# Side chain by side chain: a minibinder for an Sm domain protein

The target was an Sm domain-containing protein from Mesangiospermae.

Target sequence: MSTGGAEKPGSGGGGGGGGSVKTPSDFLKSIRGRPVVVKLNSGVDYRGILACLDGYMNIAMEQTEEYVNGQLKNKYGDAFIRGNNVLYISTSKRTLTDGA

Starting minibinder: SLYMKEKMLGFLLKFAKAFYDLNSPIIKKFIILRALERLETENFSEESKEKLRKFINEAKKFVYKPVSEKDYEELKKYAYEFFKVLLND

Folding the sequences together gives this model.
Amino acid sequence: MSTGGAEKPGSGGGGGGGGSVKTPSDFLKSIRGRPVVVKLNSGVDYRGILACLDGYMNIAMEQTEEYVNGQLKNKYGDAFIRGNNVLYISTSKRTLTDGA
Amino acid sequence: SLYMKEKMLGFLLKFAKAFYDLNSPIIKKFIILRALERLETENFSEESKEKLRKFINEAKKFVYKPVSEKDYEELKKYAYEFFKVLLND
């Protein structure tokens, strides 16, 4: 299904308008340099600035703090996280809960 | 201060660990750029800079290939060689 006026993923019918692919990588690039929370499968949170990432969720962070059960346990400068340990990444404004 | 010098060692040990654990050229290149930034901005002696450059140059060999356990131990050795010189700054 395609609509003539809108960018459409999913339909391949010769409509070349949607050449660029909107991927999770595009989202992750858009949040580079922003405060994030990286939740690990273990339940540990890393809070800091997202500096770099790849397509396997391997992550480099800056100004990183480690939280366990809501308590600050450690402060790092740089942190490097294996992608297979990552449960999710979210922006820090999640913690501000600005449902405004 | 000794605390700040220990933080530099910690950074290089994390650097080496990341190279060993992560098969990611993108992350490895980023880590190298961060080390180069430190080389440029920190007030290191020339001897300390030389050792840090040595560490970085050895790590560059592994941007596009995996780091074996032997290579990892060698990278850690270079990190400690830097730290020994840094202690005299």

The structures and effects described here are a structural model's predictions, plausible but untested by experiment.

## Round 1: R34I

R34I was predicted to destabilize the complex severely compared with the starting design, the first incumbent. Arg34, on the binder's second helix, had formed salt bridges with the target's Glu62 and Asp78. The variant could not be placed reliably, perhaps because isoleucine offers those acids no positive charge.

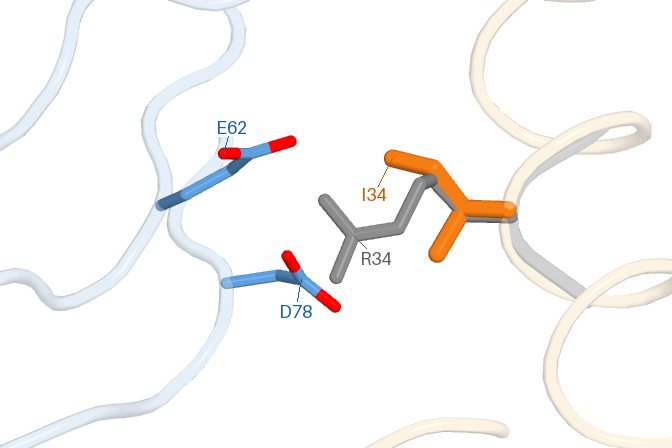
R34I overlaid on the earlier pose, with the old side chain gray, the new one orange, and target residues Glu62 and Asp78 blue. Here and below, any dashes link polar atoms that lie close in one sampled model; the discussion ignores those that don't recur across predictions.

## Round 2: L22T

L22T was expected to hurt badly. Leu22, in the loop between the binder's first two helices, had rested against target residues Asn58 and Arg82. Smaller, more polar threonine probably covers that patch poorly, although its binding geometry was uncertain.

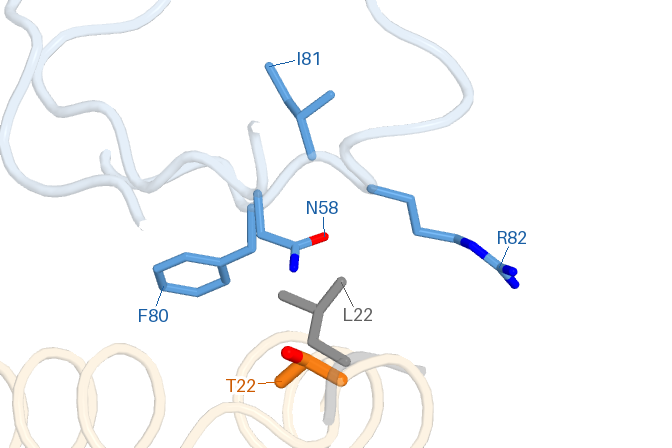
L22T on the earlier pose, near target Asn58, Phe80 and Arg82.

## Round 3: F30L

The prediction for F30L was a less stable complex. From the binder's second helix, Phe30 had covered the target's Ala51, Cys52 and Ala60. No dependable arrangement emerged with leucine, but such small residues may need a broad ring lying across them.

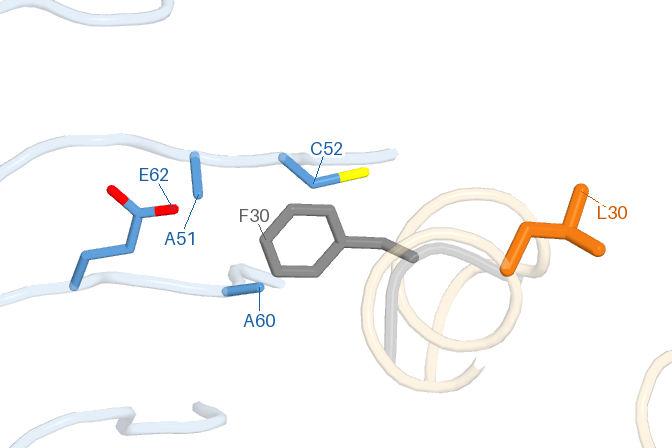
F30L on the earlier pose, facing target Ala51, Cys52 and Ala60.

## Round 4: L22Y+I31Y

Together, L22Y+I31Y were expected to hurt. Binder Leu22 had touched target Asn58 and Arg82, while Ile31, on the second helix, had met target Phe80. The model could not settle how the variant sat, and neither tyrosine could be blamed individually.

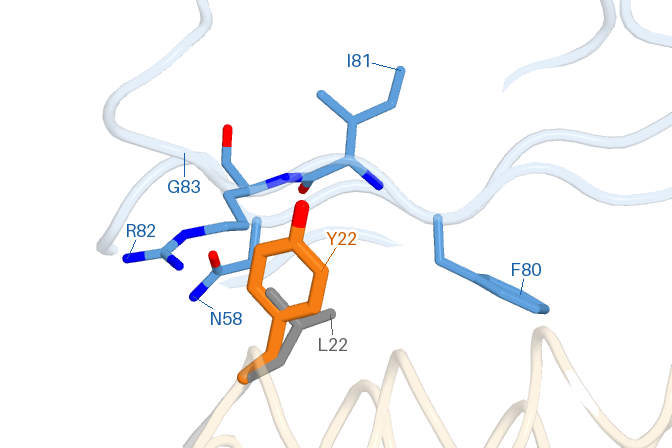
L22Y on the earlier pose, beside target Asn58, Phe80 and Arg82.

## Round 5: F11A

F11A was predicted to destabilize the complex. Phe11, on the binder's first helix, had leaned against target Asp78. Alanine likely falls short of that surface, though the variant's placement was unclear.

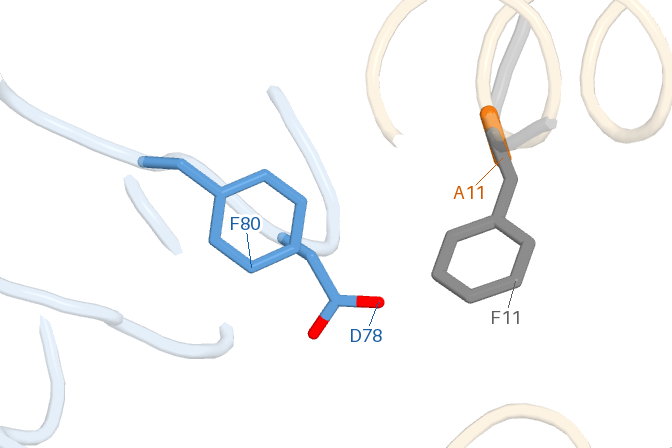
F11A on the earlier pose, with target Asp78 and Phe80.

## Round 6: L33R

L33R was expected to help, and the variant became the incumbent. Neither leucine nor arginine at this second-helix position touched the target consistently. Elsewhere, binder Leu22 and Arg34 stopped packing against target Asn58 and Glu62, respectively. The contacts did not explain the gain.

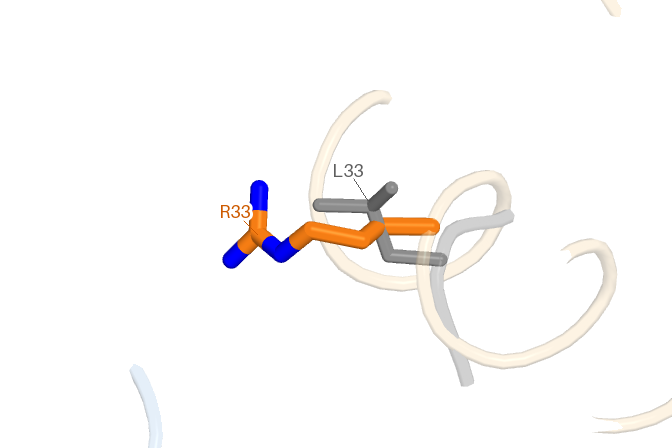
L33R, with no target residue close enough to draw.

## Round 7: R34H

With Arg33 carried forward, R34H was predicted to destabilize the complex. The incumbent's Arg34 formed a salt bridge with target Glu62, whereas histidine only grazed Glu62 and Asp78. Being shorter and mostly uncharged probably made it a poor substitute.

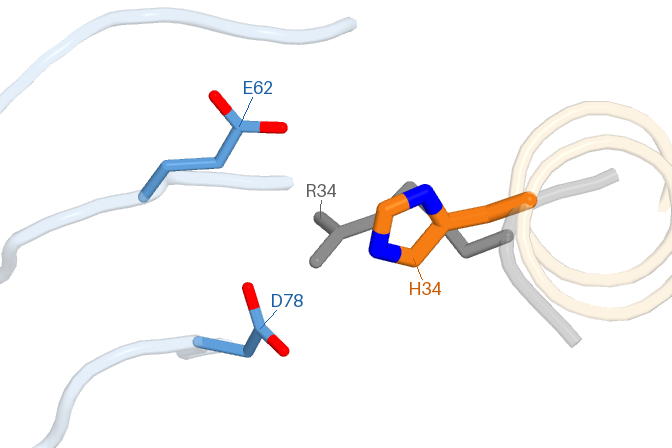
R34H beside target Glu62 and Asp78.

## Round 8: D21Y+I31F

D21Y+I31F was predicted to stabilize the complex greatly, and both mutations joined the incumbent. On the binder's first helix, Asp21 had made a backbone hydrogen bond to target Arg82; Tyr21 packed against that arginine instead. Binder Phe31 kept isoleucine's contact with target Phe80 and also reached Ala79.

Nearby, binder Lys17 and Leu22 gained contact with Phe80, and Leu22 regained target Asn58, while the losses included binder Arg34's salt bridge to Glu62. Fuller packing around Phe80 plausibly outweighed them, but this round could not divide the credit between the mutations.

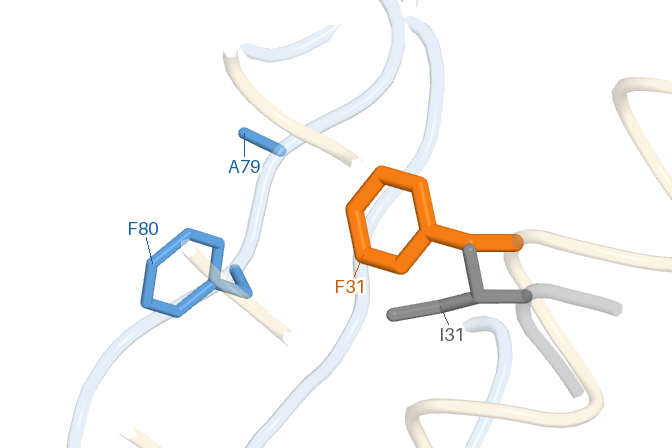
I31F next to target Ala79 and Phe80.

## Round 9: F31V

F31V was expected to hurt considerably. Valine still touched target Phe80 but missed Ala79, and binder Lys17 and Leu22 lost Phe80 as well. The returning salt bridge from binder Arg34 to target Glu62 did not compensate, suggesting that the larger ring's packing mattered more.

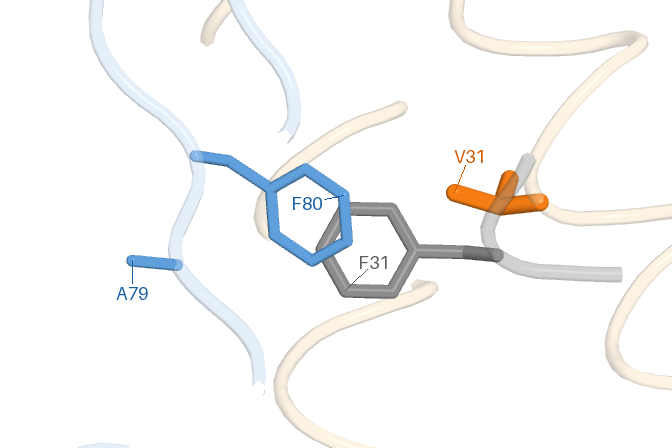
F31V with target Ala79 and Phe80.

## Round 10: R34Y

A large destabilization was predicted for R34Y. In this incumbent, Arg34 lay against target Asp78 and formed a salt bridge with it. Tyrosine yielded no trustworthy structure for the complex. Like isoleucine and histidine, it lacks arginine's dependable positive charge, a likely common cause.

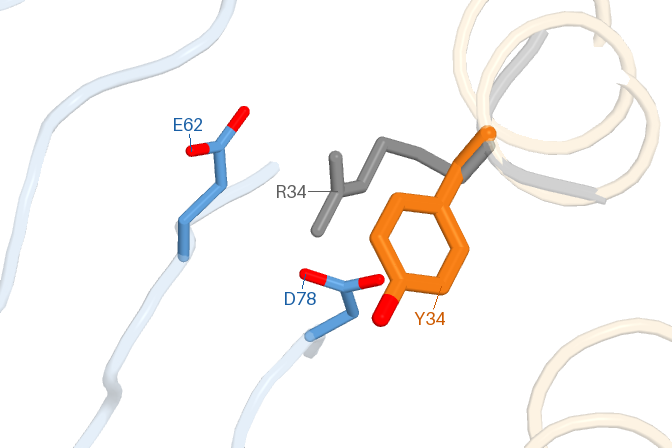
R34Y on the earlier pose, near target Glu62 and Asp78.

## Round 11: F11L

F11L was expected to hurt. Where binder Phe11 had pressed against target Asp78, leucine hardly reached it, and a new contact between binder Lys14 and target Phe80 did not make up the difference. As with alanine, the side chain seemed too small.

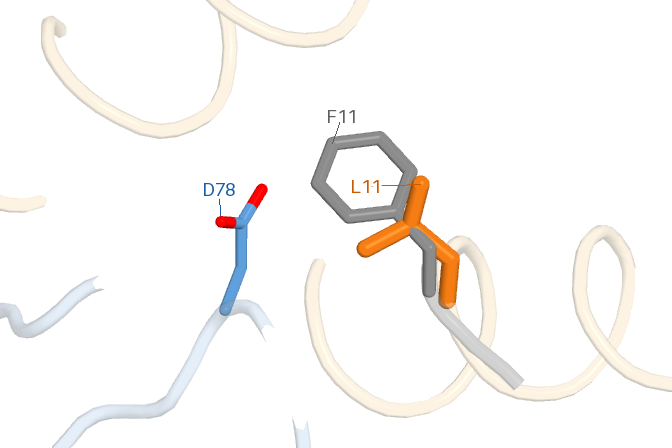
F11L beside target Asp78.

## Round 12: I26W

I26W was predicted to destabilize the complex sharply. Near the start of the binder's second helix, Ile26 had sat against target Cys52 and Asp54. Tryptophan kept Asp54 but traded Cys52 for Lys8 and Pro9, near the target's N-terminus. That probably flexible segment may be a poor replacement for a strand.

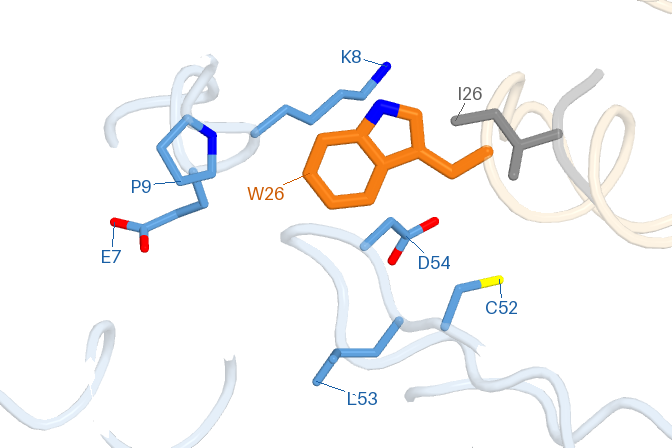
I26W among target Lys8, Pro9, Cys52 and Asp54.

## Round 13: S24Y

S24Y was expected to hurt a great deal. Ser24, in the binder's loop, had hydrogen-bonded to target Asp54. Tyrosine also carries a hydroxyl, but probably holds it too far out to make the same bond. Its placement remained doubtful.

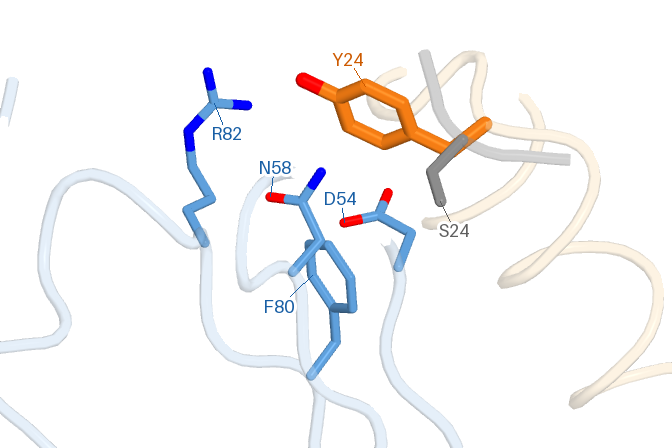
S24Y near target Asp54, Asn58, Phe80 and Arg82.

## Round 14: S24N+F30E

For S24N+F30E, the prediction was a much less stable complex, with no reliable binding geometry. The pair replaced both the serine bonded to target Asp54 and the ring spanning target Ala51, Cys52, Ala60, Glu62 and Asp78. Glutamate could be repelled by those last two acids, although its effect was not isolated.

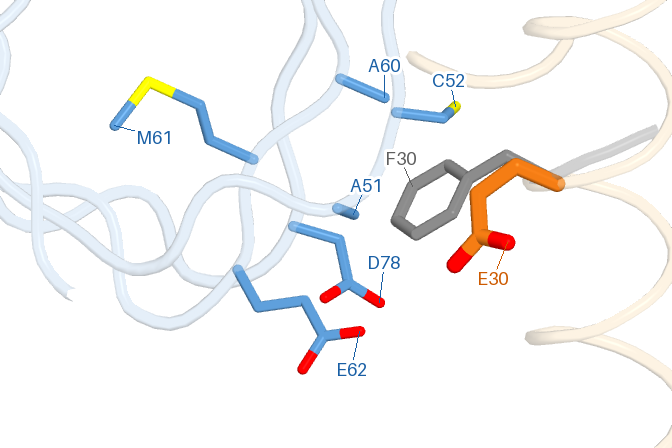
F30E on the earlier pose, facing target Ala51, Cys52, Ala60, Glu62 and Asp78.

## Round 15: F30V

F30V was predicted to destabilize the complex heavily. The model could not position this variant with confidence, but valine presumably covers little of the target patch around Ala51, Cys52 and Ala60. Alongside leucine's result, this suggested that hydrophobicity alone was not enough.

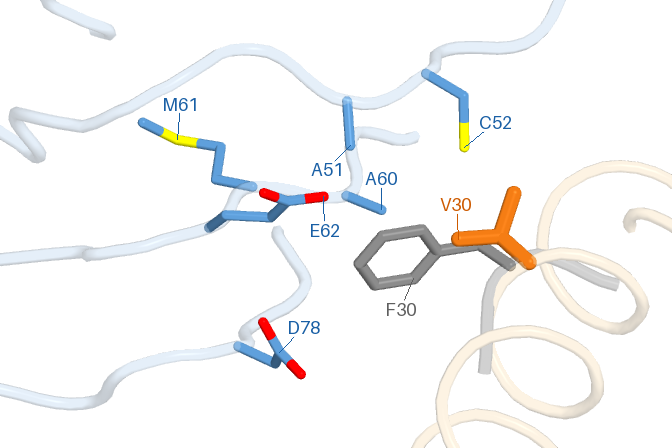
F30V on the earlier pose, over target Ala51, Cys52 and Ala60.

## Round 16: I26E+F31A

I26E+F31A was expected to hurt severely. Binder Glu26 lost target Cys52 and sat against the like-charged Asp54. Binder Ala31 lost target Ala79 and scarcely brushed Phe80. Charge repulsion, missing packing or both could have been responsible.

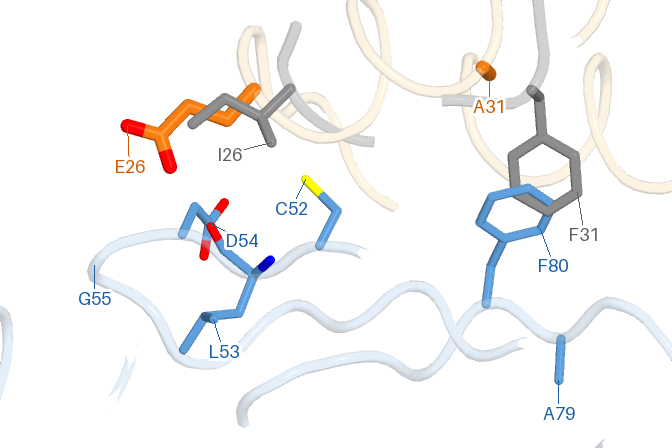
I26E+F31A with target Cys52, Asp54, Ala79 and Phe80.

## Round 17: K14R

K14R was predicted to stabilize the complex and was kept in the incumbent. Lys14, on the binder's first helix, had hydrogen-bonded to the backbone of target Tyr76 and Asp78. Arginine preserved those bonds and added packing against target Tyr76 and Ala79. Its broad, flat guanidinium group likely supplied extra surface while retaining the charge.

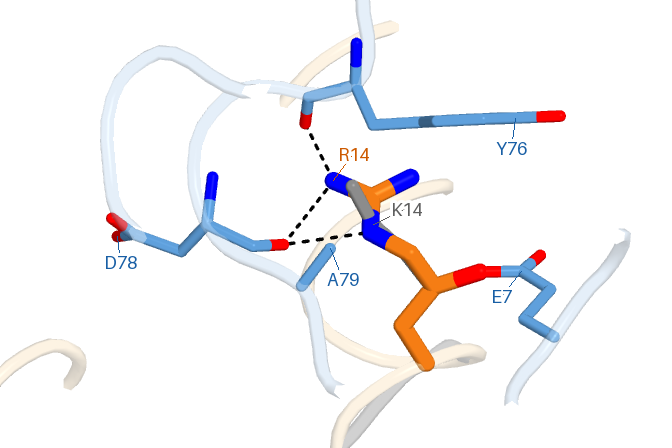
K14R near target Tyr76, Asp78 and Ala79, with the old binder overlaid on the new pose.

## Round 18: F11N+F31I

F11N+F31I was expected to hurt greatly. Binder Asn11 only skimmed target Gly77 and Asp78, and binder Ile31 held target Phe80 but lost Ala79. The binder's Arg14 also lost its hydrogen bond to the target's Tyr76 backbone. Smaller residues at either position had already fared poorly, so both mutations may have contributed.

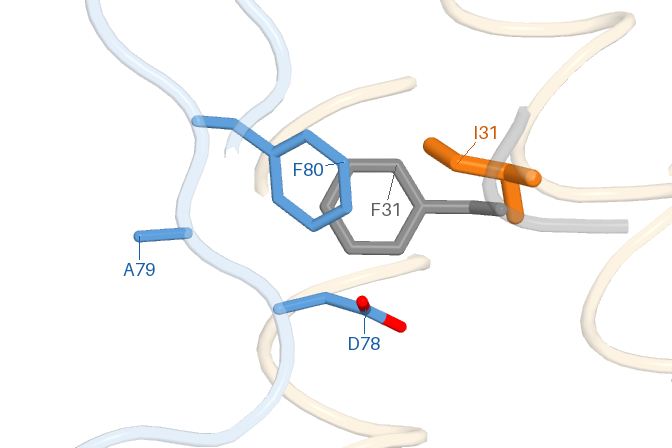
F31I beside target Asp78, Ala79 and Phe80.

## Round 19: A18V

A18V was predicted to destabilize the complex strongly, leaving the incumbent unchanged. Both alanine and valine touched target Phe80 from the binder's first helix, and the only loss was binder Arg34's packing against target Glu62. The contacts explained little. Valine may crowd a tight spot, and its branched shape suits helices less well.

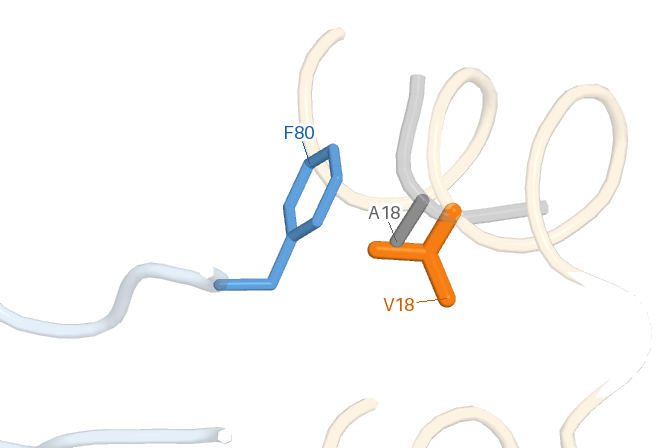
A18V against target Phe80.

## The final design: K14R+D21Y+I31F+L33R

The best design was the incumbent from round 17, predicted to form a far more stable complex than the start, with a confidently modelled interface.

Final sequence: SLYMKEKMLGFLLRFAKAFYYLNSPIIKKFFIRRALERLETENFSEESKEKLRKFINEAKKFVYKPVSEKDYEELKKYAYEFFKVLLND

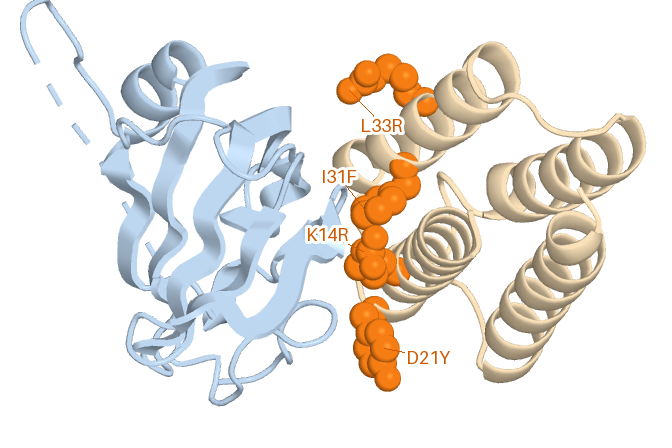
The final complex, with the target pale blue, the binder pale orange and the K14R+D21Y+I31F+L33R side chains as orange spheres.

## What this target wants from a binder

The predictions favor close nonpolar packing on the target's strands. Target Phe80 was surrounded by binder Lys17, Ala18, Leu22 and Phe31, with small alanine preferred at 18, leucine at 22 and a phenyl ring at 31. Binder Phe30 covered the target's Ala51, Cys52 and Ala60, flanked by Ile26 and Ile27, and binder Phe11 lay against target Asp78.

Around that core, the predictions favor arginine at binder position 34, facing target Glu62 and Asp78, serine at 24 for target Asp54, and arginine at 14 for the target's backbone at Tyr76 and Asp78. Binder Arg38 also paired with Asp78 but was never varied. Tyr21 met target Arg82 but was never tested alone, and Arg33 was expected to help without any steady contact.

The changes to avoid, on these predictions, are shrinking the binder's rings at 11, 30 or 31, adding bulk at 18, 24 or 26, putting a small polar residue at 22, and giving up the long, positive side chain at 34.